Side-chain changes in a minibinder designed against BglG

The target was the BGL operon antiterminator BglG from Lactococcus.

Target sequence: MSDESNGFKKAKLVSSIINLVKYASMCELNTASIHYNRFLIHVRYFADRFFSNLLIDEADGLYKQMWHLYPIEMGIALRIAEYIMQTYQIKIPESELAYLGVHINRLIQYSSNGTKKGQILEK

Starting binder sequence: MALTREELKEILRKIIVKQAVRMFYEMQDEYREEYKEEYGGEPTPEELRAYALRKASRYAYEEMLNLFGNEEEAEEVVEEFKKALNQ

The predicted pose of the binder on its target:
């Protein structure tokens, strides 16, 4: 019963997250690149966990470390969490935010030459 | 308090393996529906287990590969996942 629209719900969530990252990162994302496709695959897995109630909640200390290591990417992850709270009324665990931050970092790291866009996003 | 790159990799590896194990055991209803859509019929218990194993293995492989870009390490994570299933 709930599965009839599950594919649609996942696709909408995936699309919303991808668009948010494109906007927030200020990166020109090449949709044909391997790095974009790897990120898309990850976001699809995130959506699977989200709608299956299997969100990660066990990476002790990773959240604090990610803010130290990759504050720009964590800011983007928070904007995703904000969107999800507004749309679904669900709070994303800190461990999931940290995990998203790692994948956002991989995307941004390989989408452009530097970290200059990261400094802009910290504002 | 700062993590080294190798410490971060090990933490992420453990997260991926644990999630693959959870997916294998806890996404059975989703996998059953996916199987029916893909193959046109209800899976036997054996078919469902094989399907779930394939899906969770792909998850572990792709997530490790996406983070670190190393096929050998991604293969190792899949083997670690399979060992964690107590087989």
């Amino acid at each position: 019963m709930s599965d009839e629209s599950n594919g649609f719900k996942k696709a909408k969530l995936v699309s919303s997250i991808i668009n948010l990252v494109k906007y927030a990162s200020m990166c020109e994302l090449n949709t044909a690149s391997i790095h974009y496709n790897r990120f898309l695959i990850h976001v699809r897995y995130f959506a699977d966990r989200f709608f299956s109630n299997l969100l990660i909640d066990e990476a002790d200390g990773l959240y604090k470390q990610m803010w130290h290591l990759y504050p720009i990417e964590m800011g983007i992850a928070l904007r995703i969490a904000e969107y999800i709270m507004q749309t679904y009324q669900i709070k994303i665990p800190e461990s999931e935010l940290a995990y998203l931050g790692v994948h956002i970092n991989r995307l941004i790291q390989y989408s452009s030459n530097g970290t200059k866009k990261g400094q802009i996003l910290e504002k | 308090m700062a993590l080294t790159r190798e410490e971060l990799k090990e933490i992420l590896r453990k997260i991926i393996v644990k999630q693959a194990v959870r997916m294998f055991y806890e996404m059975q209803d989703e996998y059953r529906e996916e199987y029916k859509e893909e193959y046109g019929g209800e899976p036997t218990p054996e078919e469902l287990r094989a399907y779930a194993l394939r899906k969770a293995s792909r998850y572990a492989y792709e997530e490790m590969l996406n983070l670190f870009g190393n096929e050998e390490e991604a293969e190792e994570v899949v083997e670690e996942f399979k060992k964690a299933l107590n087989q």

All structures and outcomes were computed rather than measured, so every effect described here is a prediction.

In round 1, the binder changes L3M/I15E/L65I lowered predicted affinity relative to the starting design, which remained the baseline. I15, in the binder's first helix, had lain at the edge of target I56 and L62. Glutamate there put a negative charge near target E58 and D60, a plausible source of repulsion. M3 kept the loop's contacts with target Q65, and I65, like the leucine before it, only grazed target R38.

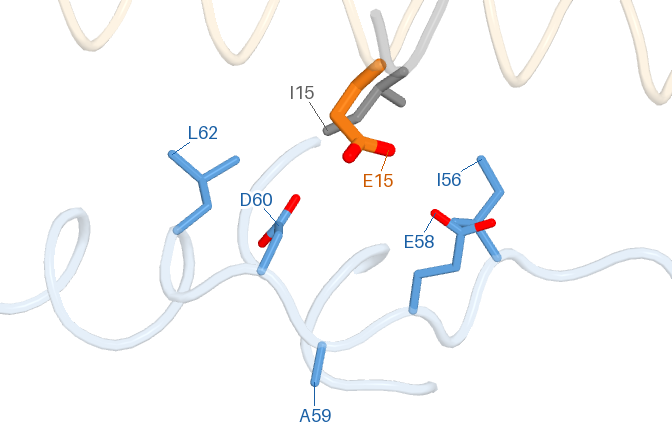
Binder change I15E near target I56, E58, D60 and L62, with the old side chain in gray, the new one in orange and target residues in blue. Dashes in these pictures mark polar contacts in a single prediction; the text goes by what most predictions agree on, which may be fewer bonds.

Round 2 introduced I15L/N70D, and the modelled interface improved. Leucine at position 15 rested against target I56 and Y99, making nonpolar contact where isoleucine had made little. Binder I16 also reached target Y99, and binder R22 gained a hydrogen bond to the backbone of target N53. Loop position 70 had no persistent contact in either form, so the leucine was the likelier contributor, although it was not tested alone. This design became the baseline.

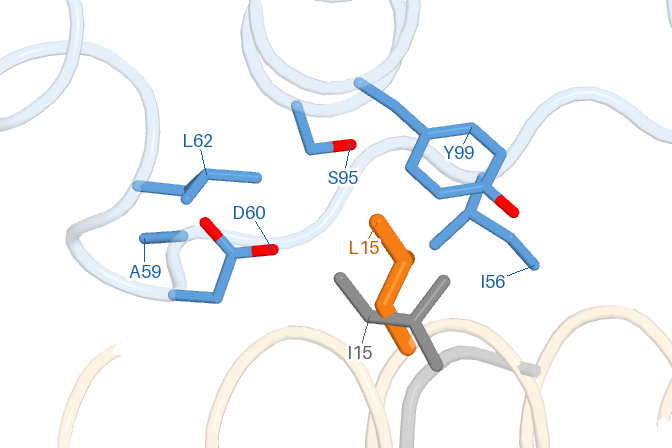
Binder change I15L among target I56, L62 and Y99.

The combination L3I/E26G/E62D came out ahead in the prediction in round 3 and was carried forward. I3 stayed against target Q65 and formed a backbone hydrogen bond with it. Glycine at position 26 gave up most of the first helix's contact with target L54 at that site, while the shorter D62, in the second helix, kept both the hydrogen bond and the packing with target Y45. Binder Q19 and E63 gained contact with target I56 and Y45, respectively. The gain could not be assigned to any one change.

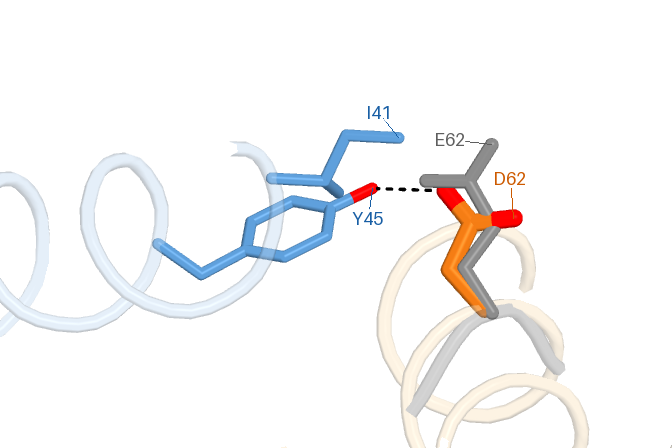
Binder change E62D beside target I41 and Y45.

With R58K/E63R in round 4, predicted affinity was much lower. Binder E63, in the second helix, had hydrogen-bonded to target H42 and Y99 and lain against both, as well as target Y45. Arginine retained only the Y45 contact, and the neighbouring binder D62 lost its hydrogen bond to that tyrosine. Position 58 had hardly engaged the target, which pointed to the loss of the hydrogen-bond-accepting carboxylate at 63 as the main cause.

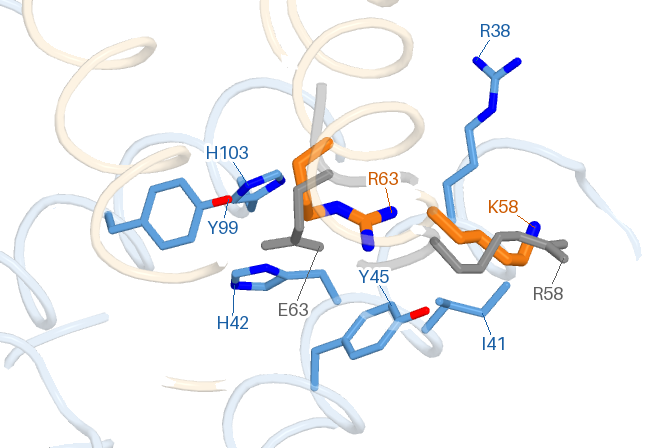
Binder changes E63R and R58K with target H42, Y45 and Y99.

Round 5 tested K18E/Q19E/L67N, and the predicted effect was strongly negative. The binder could no longer be placed reliably, so the new contacts were unknown. In the baseline, binder K18 had formed a salt bridge with target E58, Q19 had lain against target R49, I56 and Y99, and L67 had covered target V102 and H103. Adding acids near E58 and making a nonpolar contact polar could each have contributed.

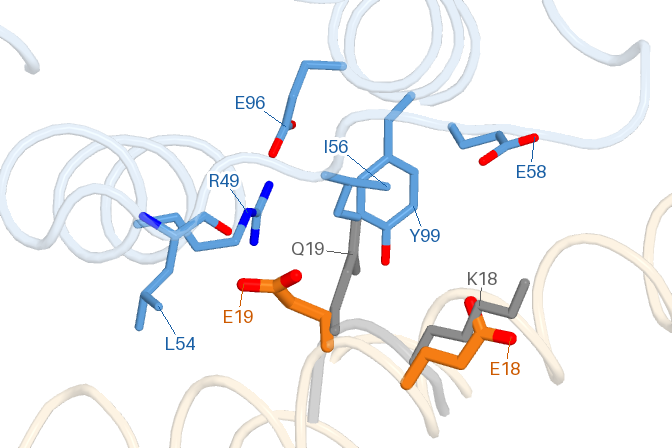
Binder changes Q19E and K18E in the region of target R49, I56, E58 and Y99.

In round 6, Q19E/E30M left predicted affinity essentially unchanged, and the baseline was kept. E19 held on to target I56 but lost R49 and Y99 and sat near the like charge of target E58. M30 exchanged a hydrogen bond to target S52 for contact with target D48, and binder M27 gained target R49 and S52. Unless these contacts masked a penalty, Q19E alone was unlikely to explain round 5.

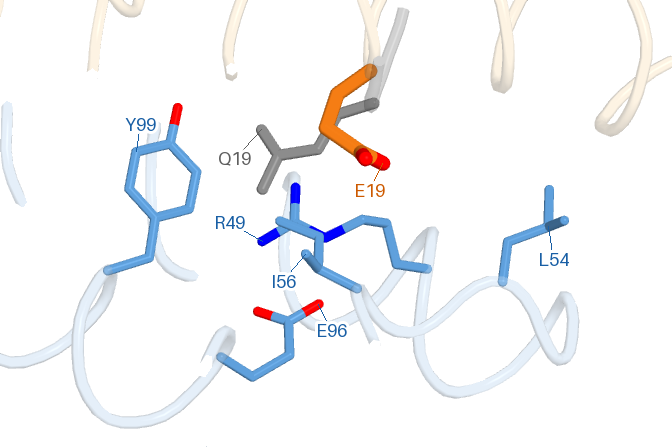
Binder change Q19E near target R49, I56 and Y99.

The modelled interface deteriorated sharply with I3V/I16A/N66R in round 7. V3 lacked the backbone hydrogen bond to target Q65, and the small A16 scarcely reached target Y99. Binder N66 had hydrogen-bonded to the backbone of target R38; arginine lost this bond and lay against target R38 and Y45, while binder D62 lost its hold on Y45. The long, positive side chain may have crowded this patch, though the other losses could also have mattered.

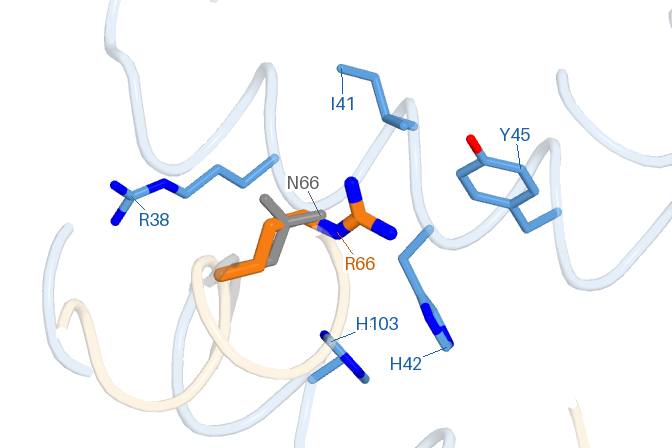
Binder change N66R beside target R38, H42 and Y45.

Round 8, Y59V/L67Y, came out far behind in the prediction. Both sites were in the second helix. Binder Y59 had spanned target Y45 and R49 and hydrogen-bonded to the arginine, whereas valine reached only Y45. Tyrosine at 67 kept target V102 but lost H103, and instead leaned on target R106, with a backbone hydrogen bond to it. Too little bulk at one site and too much at the other was a possible explanation.

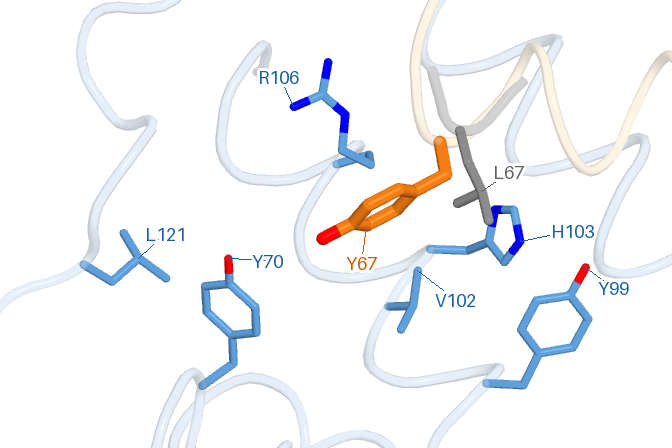
Binder change L67Y near target V102, H103 and R106.

The predicted effect of I16V/F68H in round 9 was neutral, and neither change was retained. Valine still met target Y99, as alanine had hardly done, suggesting that a modest branched side chain sufficed at 16. H68 lost the phenylalanine's contact with target L121 and only brushed target R106. Nearby, binder Q19 gained a hydrogen bond to target Y99 as binder L12 lost contact with it.

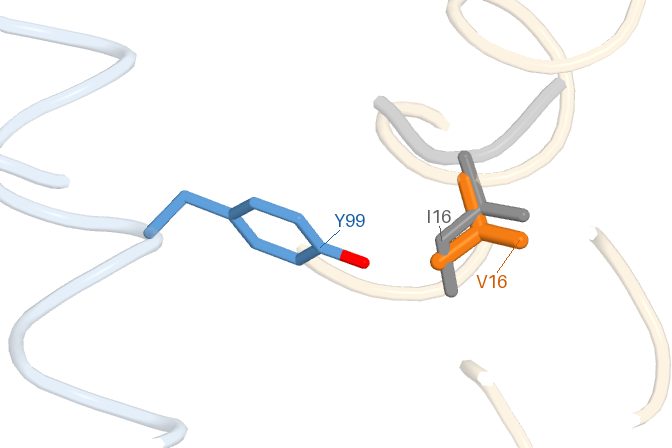
Binder change I16V against target Y99.

For L15K/Y59F/E63V in round 10, predicted affinity fell steeply. K15 stayed on target Y99 and added a salt bridge to target D60, while F59 kept target Y45 but lost R49. V63 touched only target H42 and, having no polar group, could not reproduce the glutamate's hydrogen bonds to target H42 and Y99. As in round 4, a large drop accompanied the loss of those bonds.

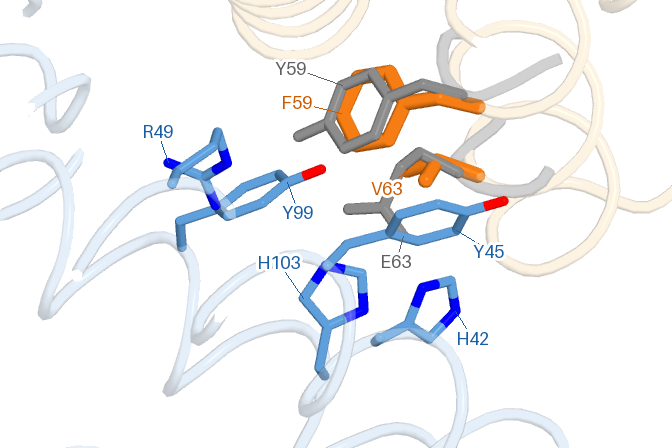
Binder changes E63V and Y59F with target H42, Y45, R49 and Y99.

Round 11 brought R58Q/M64W, whose predicted effect was positive, and this design became the baseline. Both positions were in the second helix. Q58 remained at the fringe of target Y45, and neither methionine nor tryptophan at 64 made lasting contact with the target. Binder R22 moved its hydrogen bond from the backbone of target L54 to that of L55. The contacts did not explain the gain.

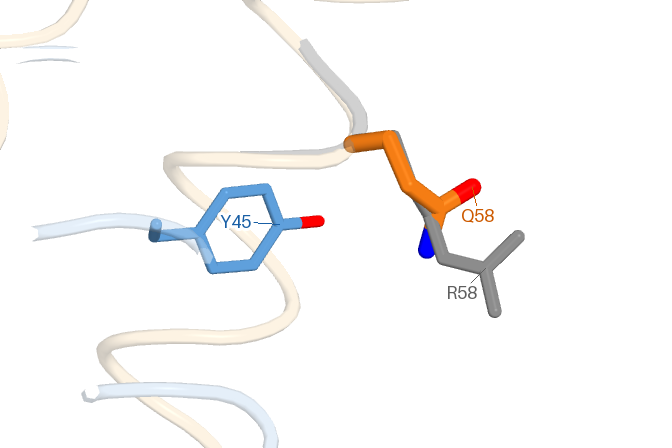
Binder change R58Q near target Y45.

In round 12, L8I/Y61K finished level with the baseline in the prediction and was not adopted. Binder L8, in the first helix, had rested on target I120 and L121, whereas isoleucine made only glancing contact with target L62, L69 and L121. Position 61 stayed clear of the target. The exact shape of the side chain at 8 therefore appeared to matter little.

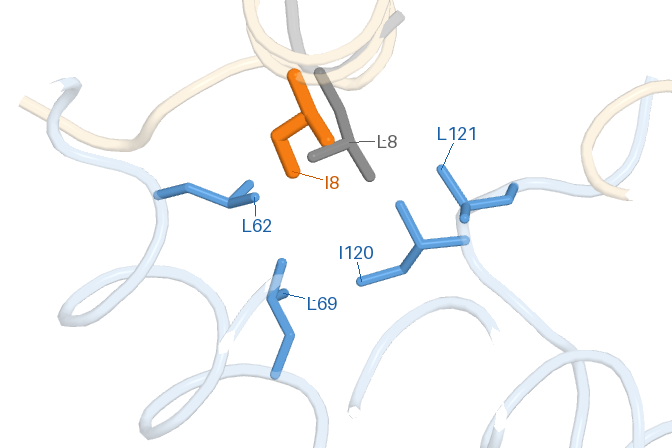
Binder change L8I among target L62, L69, I120 and L121.

R5V/E63H made the modelled interface deteriorate markedly in round 13. Binder R5 had hydrogen-bonded to the backbone of target I120 and E122 and lain along K123, and valine lost all of this. H63 kept the bond to target H42 and the surrounding packing, even adding target H103, but no longer bonded to target Y99. The broader contact evidently did not make up for the polar interactions lost at these sites.

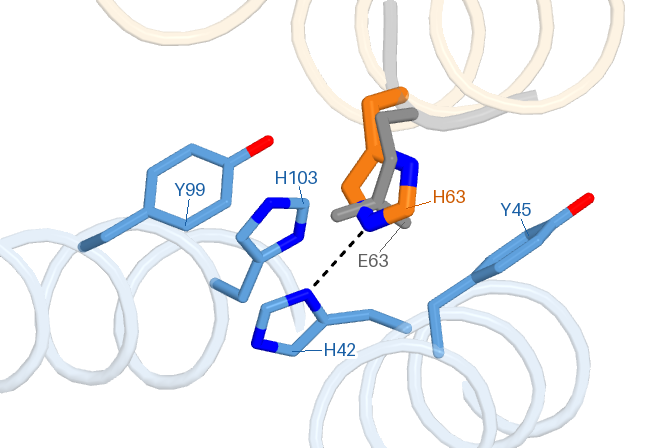
Binder change E63H among target H42, Y45, Y99 and H103.

Round 14, L15I/R22K, had no appreciable effect on predicted affinity, and the baseline stood. I15 contacted target D60 and L62 as well as Y99. K22 reproduced the arginine's packing on target L54 and I56 and its hydrogen bond to the L55 backbone. Both changes preserved the chemistry of their sites, and the result suggested that leucine's apparent advantage in round 2 was small or depended on its surroundings.

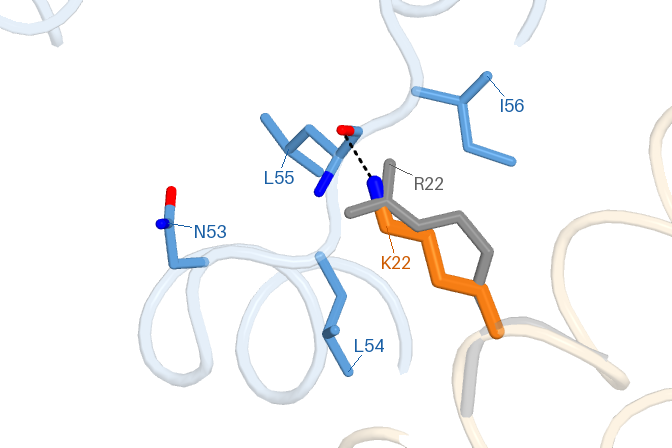
Binder change R22K along target L54, L55 and I56.

With E30K/N66D in round 15, the modelled interface was about as good as before, and the changes were not kept. K30 traded the hydrogen bond to target S52 for a salt bridge with target D48, but also approached the positive target K10. D66 stayed against target R38 and hydrogen-bonded to target H103 instead of the R38 backbone. Unlike arginine, this short polar side chain seemed able to substitute for asparagine.

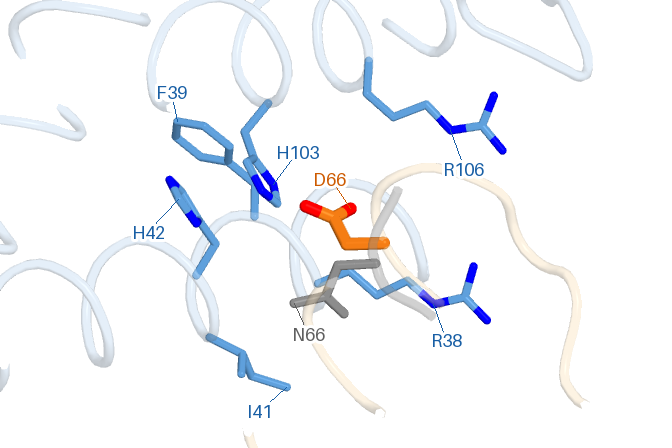
Binder change N66D near target R38 and H103.

The pair Q58E/Y59R came out well behind in the prediction in round 16. E58 of the binder remained marginal to target Y45. R59 kept contact with that tyrosine and formed a salt bridge with target D48, but lost both the packing and the hydrogen bond with target R49. An aromatic ring probably suited the surface between Y45 and R49 better than a flexible cation did.

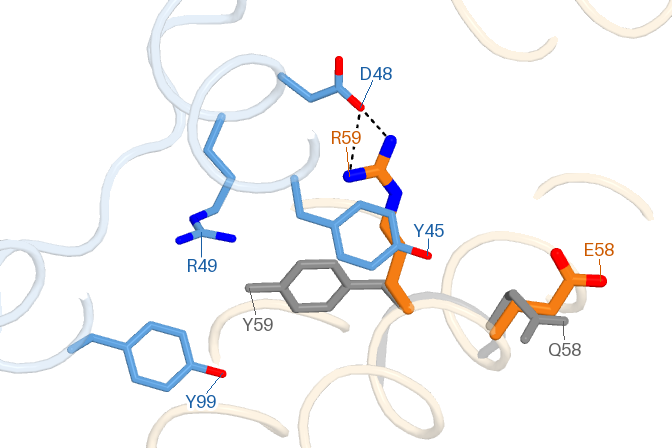
Binder changes Y59R and Q58E with target Y45, D48 and R49.

In round 17, G26P/E63D gave a much lower predicted affinity. D63 still hydrogen-bonded to target H42 and Y99, but its packing shifted from H42 and Y45 toward H103. Binder Y59 lost target R49, and binder N66 lost its bond to the target R38 backbone, suggesting that the shorter acid had pulled the second helix out of position. P26 gained contact with target L54, but proline may also have distorted the first helix.

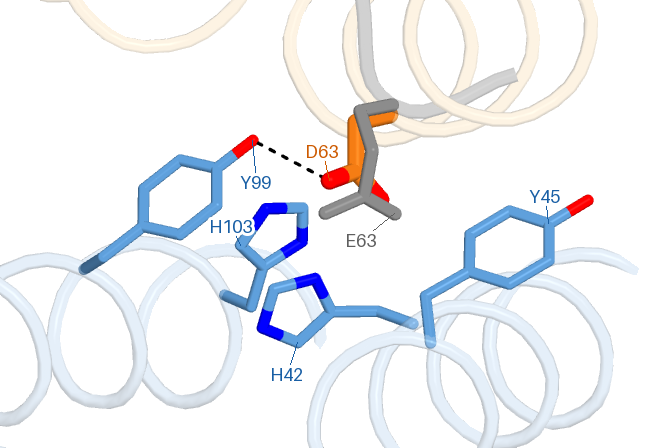
Binder change E63D among target H42, Y45, Y99 and H103.

Round 18 tested R22I/Y59F, with little predicted effect, and the baseline was retained. I22 lay against target L54 and I56 without the hydrogen bond to the L55 backbone. F59 covered target Y45 and R49 without the hydrogen bond to R49. Packing thus seemed more important than either bond, and Y59F was unlikely to have caused the drop in round 10 by itself.

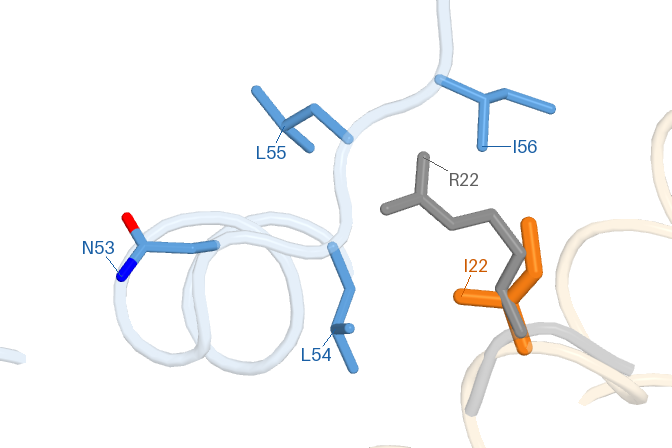
Binder change R22I beside target L54, L55 and I56.

The best design overall came from round 11 and carried L3I/I15L/E26G/R58Q/E62D/M64W/N70D. It came out far ahead of the starting design in the prediction, with a confidently modelled interface.

Final binder sequence: MAITREELKEILRKLIVKQAVRMFYGMQDEYREEYKEEYGGEPTPEELRAYALRKASQYAYDEWLNLFGDEEEAEEVVEEFKKALNQ

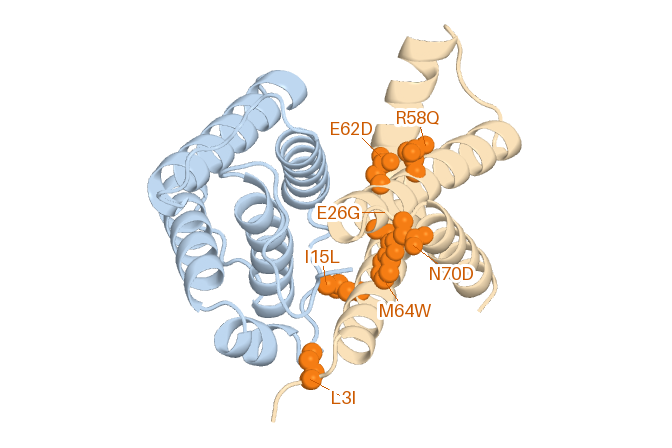
The final complex, with the target in pale blue, the binder in pale orange and side chains that differ from the start as orange spheres.

Taken together, the predictions favored a second binder helix anchored by glutamate at 63, bridging target H42 and Y99. Every design that replaced it fared much worse, although each carried other changes too. Around it, they favored an aromatic ring at binder position 59 across target Y45 and R49, an acid at 62 bonded to target Y45, a short polar residue at 66 beside target R38, and leucine at 67 on target V102 and H103.

On the first helix, the predictions favored branched nonpolar residues at 15 and 16 against target Y99 and a side chain at 22 able to cover target L54 and I56. Binder R5, bonded to the target backbone at I120 and E122, and K18, paired with target E58, also appeared worth keeping, while positions 8, 30 and 68 tolerated the changes tried. The features to avoid, on the evidence of these combined changes, were acids at 15 or 18 near target E58 and D60, arginine at 59, 63 or 66, proline at 26, and new salt bridges gained at the expense of the contacts around target H42, Y45, R49 and Y99.